Designing a nanobody against an SCP domain-containing protein

A lysine projects from a helix of the target, an SCP domain-containing protein, offering a binder both a positive charge and a long hydrocarbon stem. The site also takes in an adjoining strand and a loop bearing two histidines. All structures and binding outcomes described here are computed predictions, with no experimental measurement behind them.

The target sequence is: MDTSLLIRYQRDKKSCQFADMSSTKYGMNQLWASGIPVTPQAAVESWVEKKKYYNNVNNTCAPHHNCGVYKQVVWRNSTEVGCAQAKCSKDHVTLIICLYYPPGNVIGQKPY

The starting nanobody is: EVQLVESGGGLVQAGGSLRLSCVASGISLEGNNLAWYRQPPGNERDWVATILFRLTSYADSVKGRFTVSRDNAKNTLYLQMNSLEPEDTATYYCWDQEYRIWGQGTLVTVSS

Co-folded model of the target and the binder:
Amino acid sequence: MDTSLLIRYQRDKKSCQFADMSSTKYGMNQLWASGIPVTPQAAVESWVEKKKYYNNVNNTCAPHHNCGVYKQVVWRNSTEVGCAQAKCSKDHVTLIICLYYPPGNVIGQKPY
Amino acid sequence: EVQLVESGGGLVQAGGSLRLSCVASGISLEGNNLAWYRQPPGNERDWVATILFRLTSYADSVKGRFTVSRDNAKNTLYLQMNSLEPEDTATYYCWDQEYRIWGQGTLVTVSS
């Protein structure tokens, strides 16, 4: 993963805004948290916690839950990952962005 | 439809206590990054407390007085506010960072 891209995402996040990566070739997970100094490892762990809502047999997610972040973390075809962290002074916000290549969550496919 | 509804606000004398509730419908709060914010009259919305899994964090001005908690069975986020001060007067909002939604707020007025 190109670290200069992650540095640009860190700089862009000084404004306390969620990243918009809709035009990139990467899958993306992000965590926006006020007041908690979250590490990239802790962010990934929080996304993996969504596994308990995911049913791999029929590729479904429990009602009222979002499993996409979990599916991206475990997406077998995503062979590269890079994470970056940014801090915003307002409300002590920590933003964690992780990029995945090739991107996961391809419609009609299962992560494993 | 996705909704967060705060309740439990009101008028209370300094030194008193209130418990705010935020009930969610259309989404599950379990496992989500949740926060309380407050907006004092004529001011910007300020961060109060965050809960992420078993981690909690508080703004310095409320540490030791406020406690954030979650009841997954009731799909409800709570803010227990003790030793209230006039400076705690504000409209209190709950915030689900994962779905990026706010409640409509509940007014707390602390009189001296």

Residues are numbered sequentially along each chain, not by an antibody scheme. The lysine is target K50, which initially meets binder G31 and N32 in CDR1 and E98 in CDR3. CDR1 also reaches target K52, Y53, H64 and H65, while CDR2 lies along target S34, G35 and I36. Each variant is compared with the current lead, at first the starting nanobody.

The first variant combines G26T in CDR1 with S57Y in CDR2, and predicted affinity decreases. T26 keeps the backbone hydrogen bond to target H64. Y57 rests on target I36 but gives up the serine's bond to the G35 backbone, and binder W47 and T50 lose hydrogen bonds to target S34. That disturbance may explain the loss, although neither mutation is tested alone.

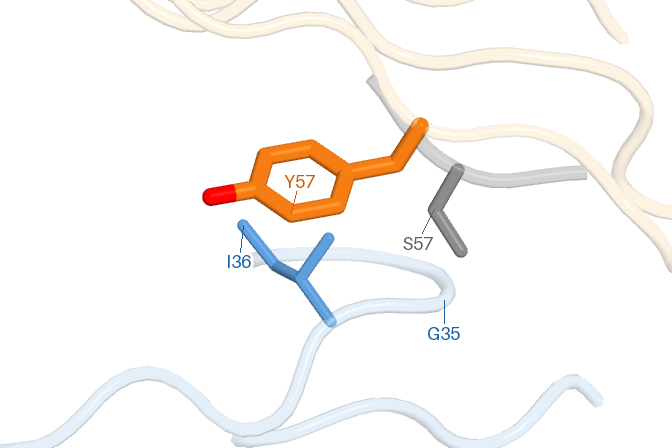
S57Y beside target G35 and I36, with the old side chain in gray, the new one in orange and target residues in blue. These views use one predicted model apiece and draw its polar contacts as dashes; the description keeps to bonds found in a majority of the models.

With F53Y in CDR2 and E98R and R100Y in CDR3, predicted affinity decreases sharply. Originally, F53 lies against target S46 and E49, E98 forms a salt bridge with K50, and R100 leans on F18. The variant cannot be placed reliably, so its contacts are unknown. Repulsion between R98 and target K50 is one plausible cause.

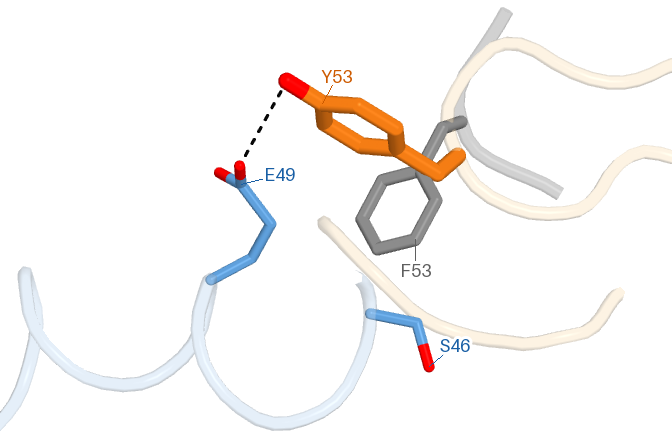
F53Y, shown with target S46 and E49.

The CDR2 mutation R54S leaves predicted affinity about the same. Neither side chain makes a lasting contact with the target.

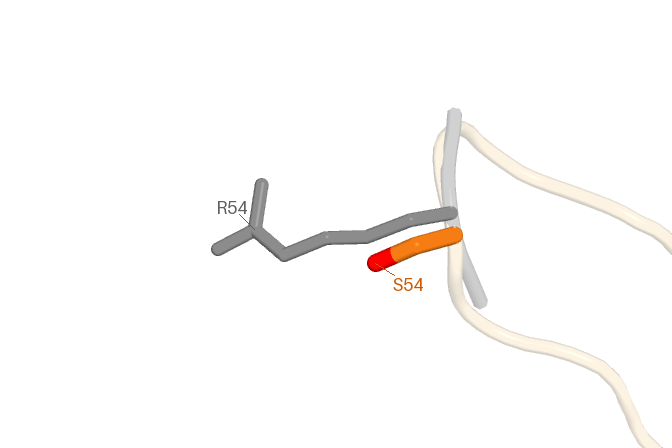
R54S, with no target residue near enough to be drawn.

Pairing L29I with E30D in CDR1 makes little difference to predicted affinity. Position 29 has no stable contact in either form. The shorter aspartate still forms the salt bridge to target K52 and still bonds to and rests against Y53, so either acid seems to serve.

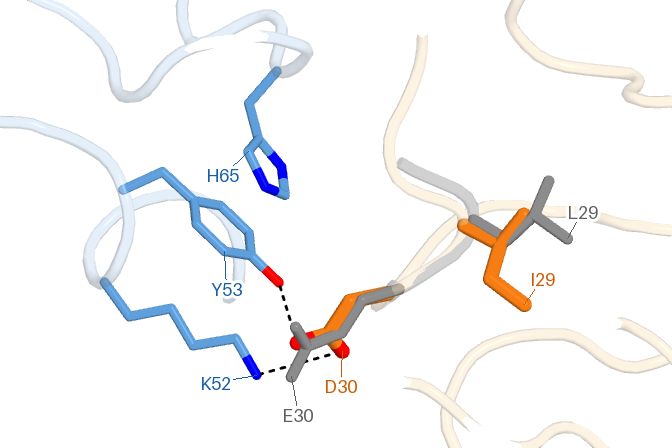
E30D and L29I, with target K52, Y53 and H65.

After N32L in CDR1, predicted affinity is essentially unchanged. Leucine only grazes target K50, and the hydrogen bonds to that lysine from binder N32 and G31 disappear. These neutral bonds apparently contribute little net stability.

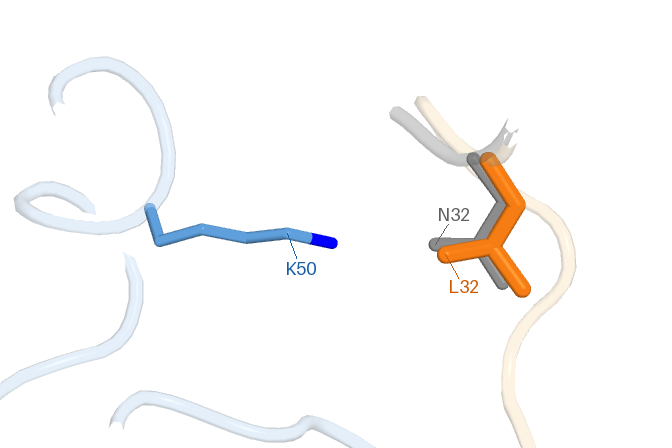
N32L beside target K50.

I27V in CDR1 together with S57L decreases predicted affinity. Position 27 skims target H64 before and after. L57 lies on target G35 and I36, but its side chain cannot hydrogen-bond, and binder W47 and T50 again lose bonds to target S34. The resemblance to the S57Y variant points to position 57 without proving it responsible.

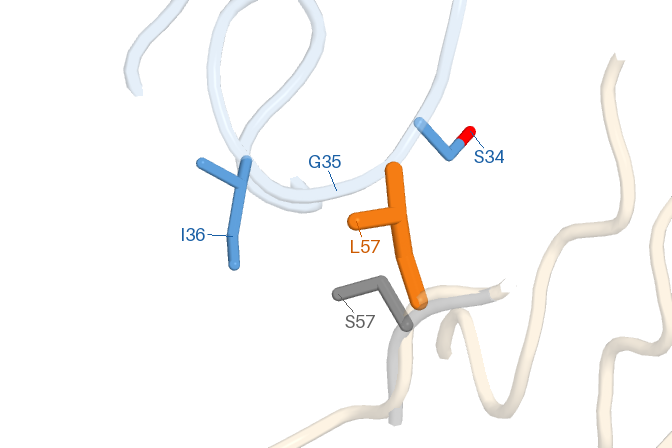
S57L with target S34, G35 and I36.

Predicted affinity holds steady with Q97V in CDR3. Valine keeps the contact with target W32 and adds F18, but hydrogen bonds to target K50 and S34 are lost elsewhere. The gains and losses may cancel.

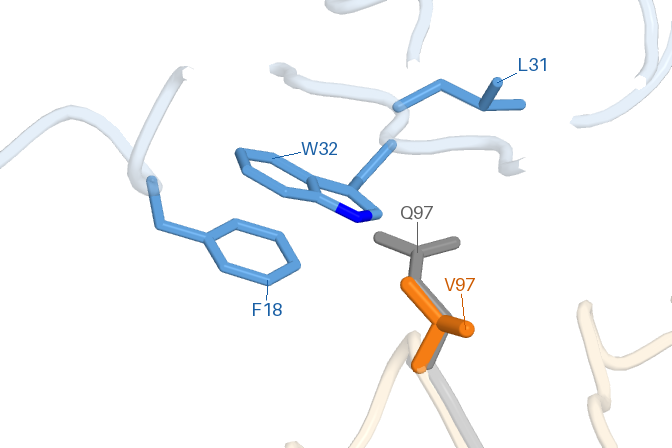
Q97V with target F18, L31 and W32.

A variant carrying S28T, F53Y and Y99T, one mutation in each CDR, shows no clear change in predicted affinity. T28 preserves the backbone pairing with target H64, and binder Y53 stays on target E49 while leaving S46. T99 loses only the tyrosine's faint contact with target H64, H65 and N66. Since F53Y is tolerated here, the earlier sharp decrease more likely involves the CDR3 mutations.

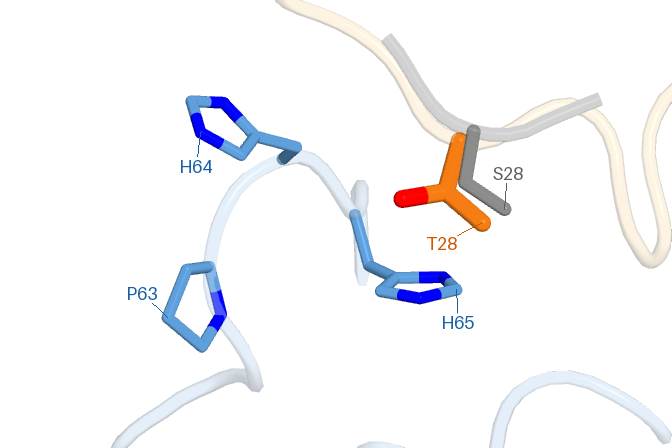
S28T beside target P63, H64 and H65.

Combining E30D, S57G and E98F increases predicted affinity, and this variant becomes the current lead. F98 trades the salt bridge with target K50 for packing against K50, N66 and V69; an aromatic ring can suit both a lysine's stem and a valine. Its neighbour Y99 now rests on target N66 and bonds to its backbone. D30 retains target K52 and Y53 and adds a backbone hydrogen bond to K50, while G57 only brushes G35 and I36. The new packing makes F98 a likely contributor, but the credit cannot be divided.

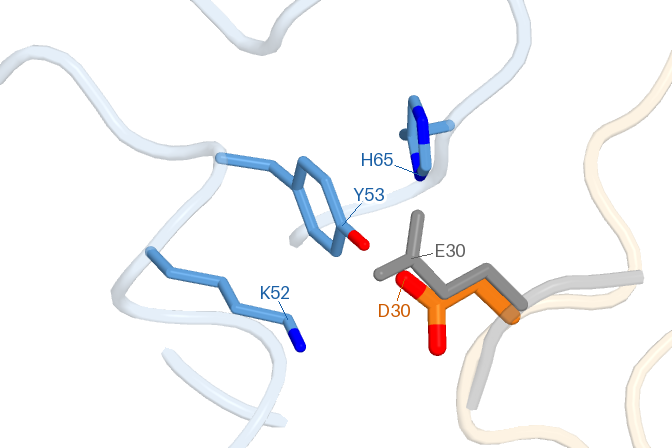
E30D with target K52, Y53 and H65.

Adding S28R and G57R leaves predicted affinity roughly level. R28 keeps the backbone pairing with target H64 and adds packing there, and R57 lies along G35 and I36. Binder D30, however, lets go of target K52 and Y53, perhaps offsetting these gains. A large residue at position 57 is evidently not always costly.

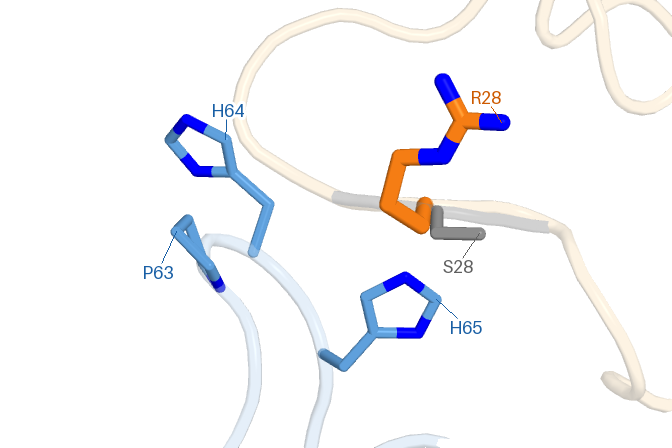
S28R beside target P63, H64 and H65.

Y99S, made alone, decreases predicted affinity. The tyrosine's packing and hydrogen bond at target N66 vanish, presumably because serine is too short to reach. The earlier tolerance of Y99T fits, since the tyrosine was then scarcely engaged.

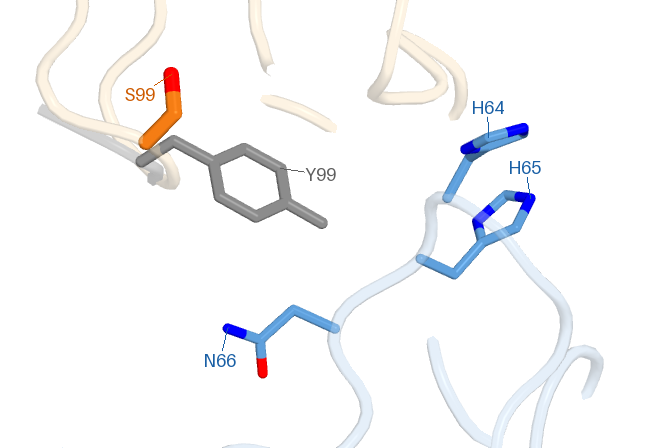
Y99S with target H64, H65 and N66.

When N32D and N33T are introduced in CDR1, predicted affinity increases, and both join the current lead. D32 turns a neutral hydrogen bond with target K50 into a salt bridge, giving the lysine the acidic partner it has lacked since E98F. T33 exchanges a bond to the backbone of target W32 for packing on A33. Nearby, binder S28 leaves its pairing with target H64 and bonds to Y53, while binder V2 and I27 settle against H64. Either mutation, or both, may account for the gain.

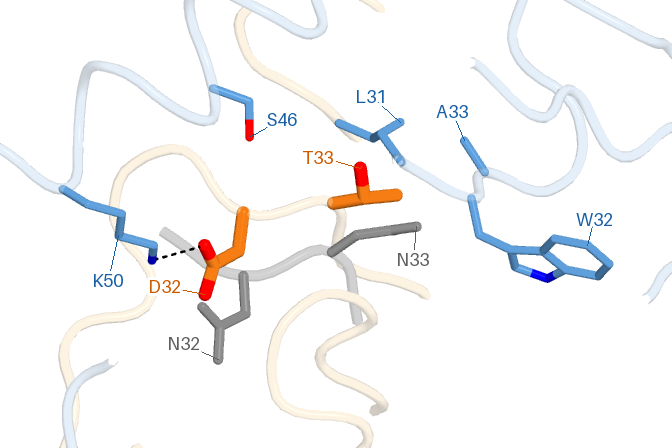
N33T and N32D, with target L31, W32, A33, S46 and K50.

The mutation T33V increases predicted affinity and is carried into the current lead. Valine has nearly the shape of threonine, with a methyl in place of the hydroxyl. It keeps target A33 and adds L31, which suggests that this face of the strand prefers a nonpolar partner. Binder I27 also gains contact with target H65.

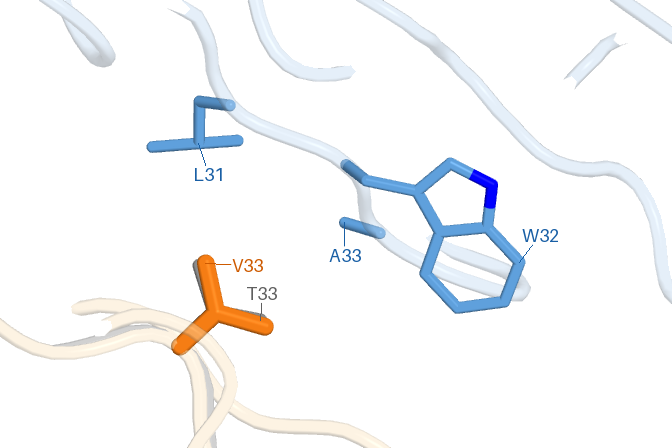
T33V with target L31, W32 and A33.

Predicted affinity decreases with Y99R. The tyrosine, which by now lies against target H65, gives way to an arginine that bonds to the H64 backbone, and binder I27 loses its own contact with H65. The new bond seems a poor substitute for ring packing.

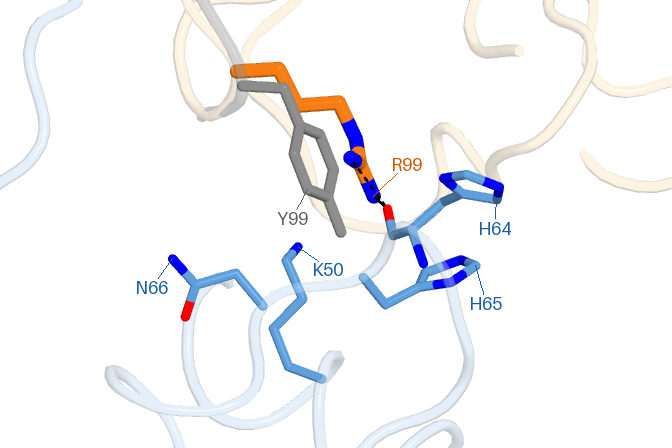
Y99R with target K50, H64, H65 and N66.

F98D brings a large decrease in predicted affinity. Aspartate forms a salt bridge with target K50 but forfeits the packing on K50, N66 and V69, and binder V2 and I27 come away from target H64. With binder D32 already paired to the lysine, another acid probably offers much less than the ring does.

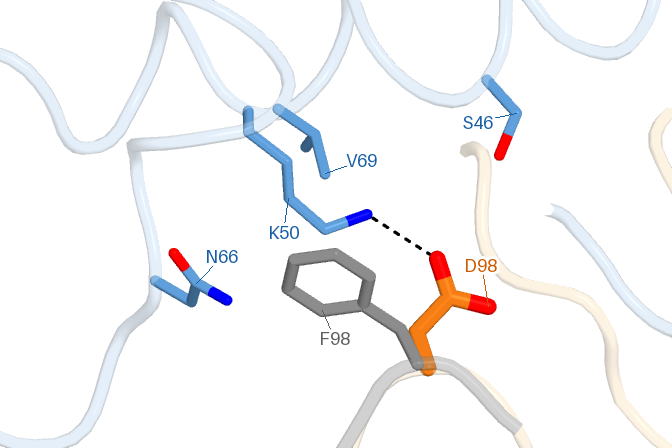
F98D with target S46, K50, N66 and V69.

With D32A in CDR1 and L52Y in CDR2, predicted affinity decreases steeply. Alanine abandons the salt bridge to target K50. Y52 keeps the leucine's contact with target V38, adds L31, I36 and S46, and hydrogen-bonds to S46, yet binder V2 and I27 lose their packing on the target histidines. The missing charge is a likely cause, though the larger ring may also shift the binder.

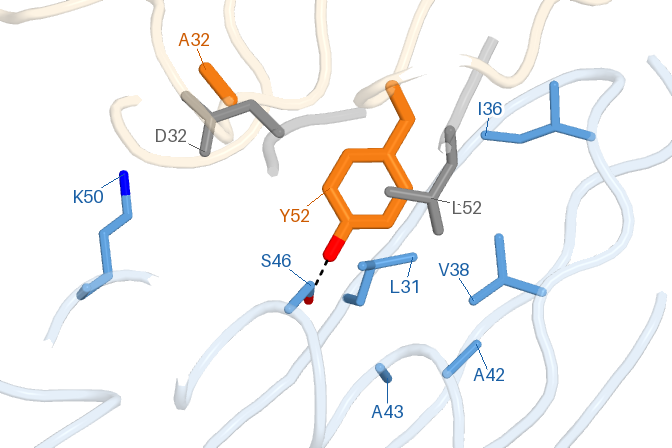
L52Y and D32A, with target L31, I36, V38, S46 and K50 among the residues drawn.

The best design is the lead reached with T33V. It differs from the start by E30D, N32D, N33V, S57G and E98F, its predicted affinity is much higher, and its interface is modelled with confidence.

Its sequence is: EVQLVESGGGLVQAGGSLRLSCVASGISLDGDVLAWYRQPPGNERDWVATILFRLTGYADSVKGRFTVSRDNAKNTLYLQMNSLEPEDTATYYCWDQFYRIWGQGTLVTVSS

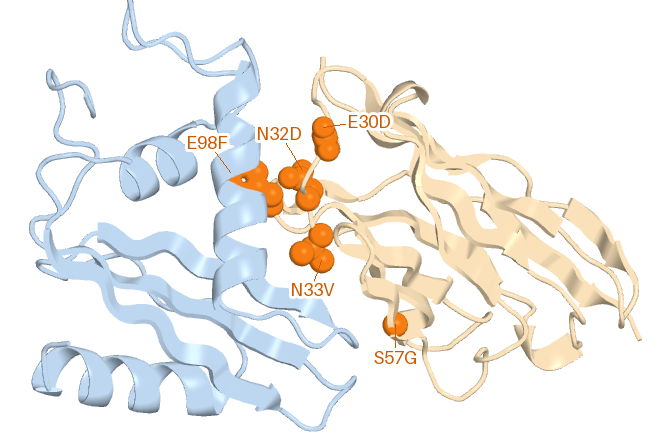
The final complex, with the target in pale blue, the binder in pale orange and side chains that differ from the start as orange spheres.

The predictions favor a binder that meets target K50 in two ways: an acid at binder position 32 for its charge, and an aromatic ring at 98 that also covers target N66 and V69. They favor a small nonpolar side chain at 33, against target L31 and A33, and tyrosine at 99, against the histidine loop. Either acid at 30 can pair with target K52. Unchanged binder residues complete the interface, including W47, T50 and L55 along target S34 to I36, and F53 on the helix.

Binder positions 29, 54 and 97 tolerate the substitutions tried. The predictions disfavor a charged residue in place of the ring at 98, and serine or arginine at 99. Less certainly, because these mutations come in combinations, they disfavor removing the acid at 32, placing tyrosine at 52, and placing tyrosine or leucine at 57.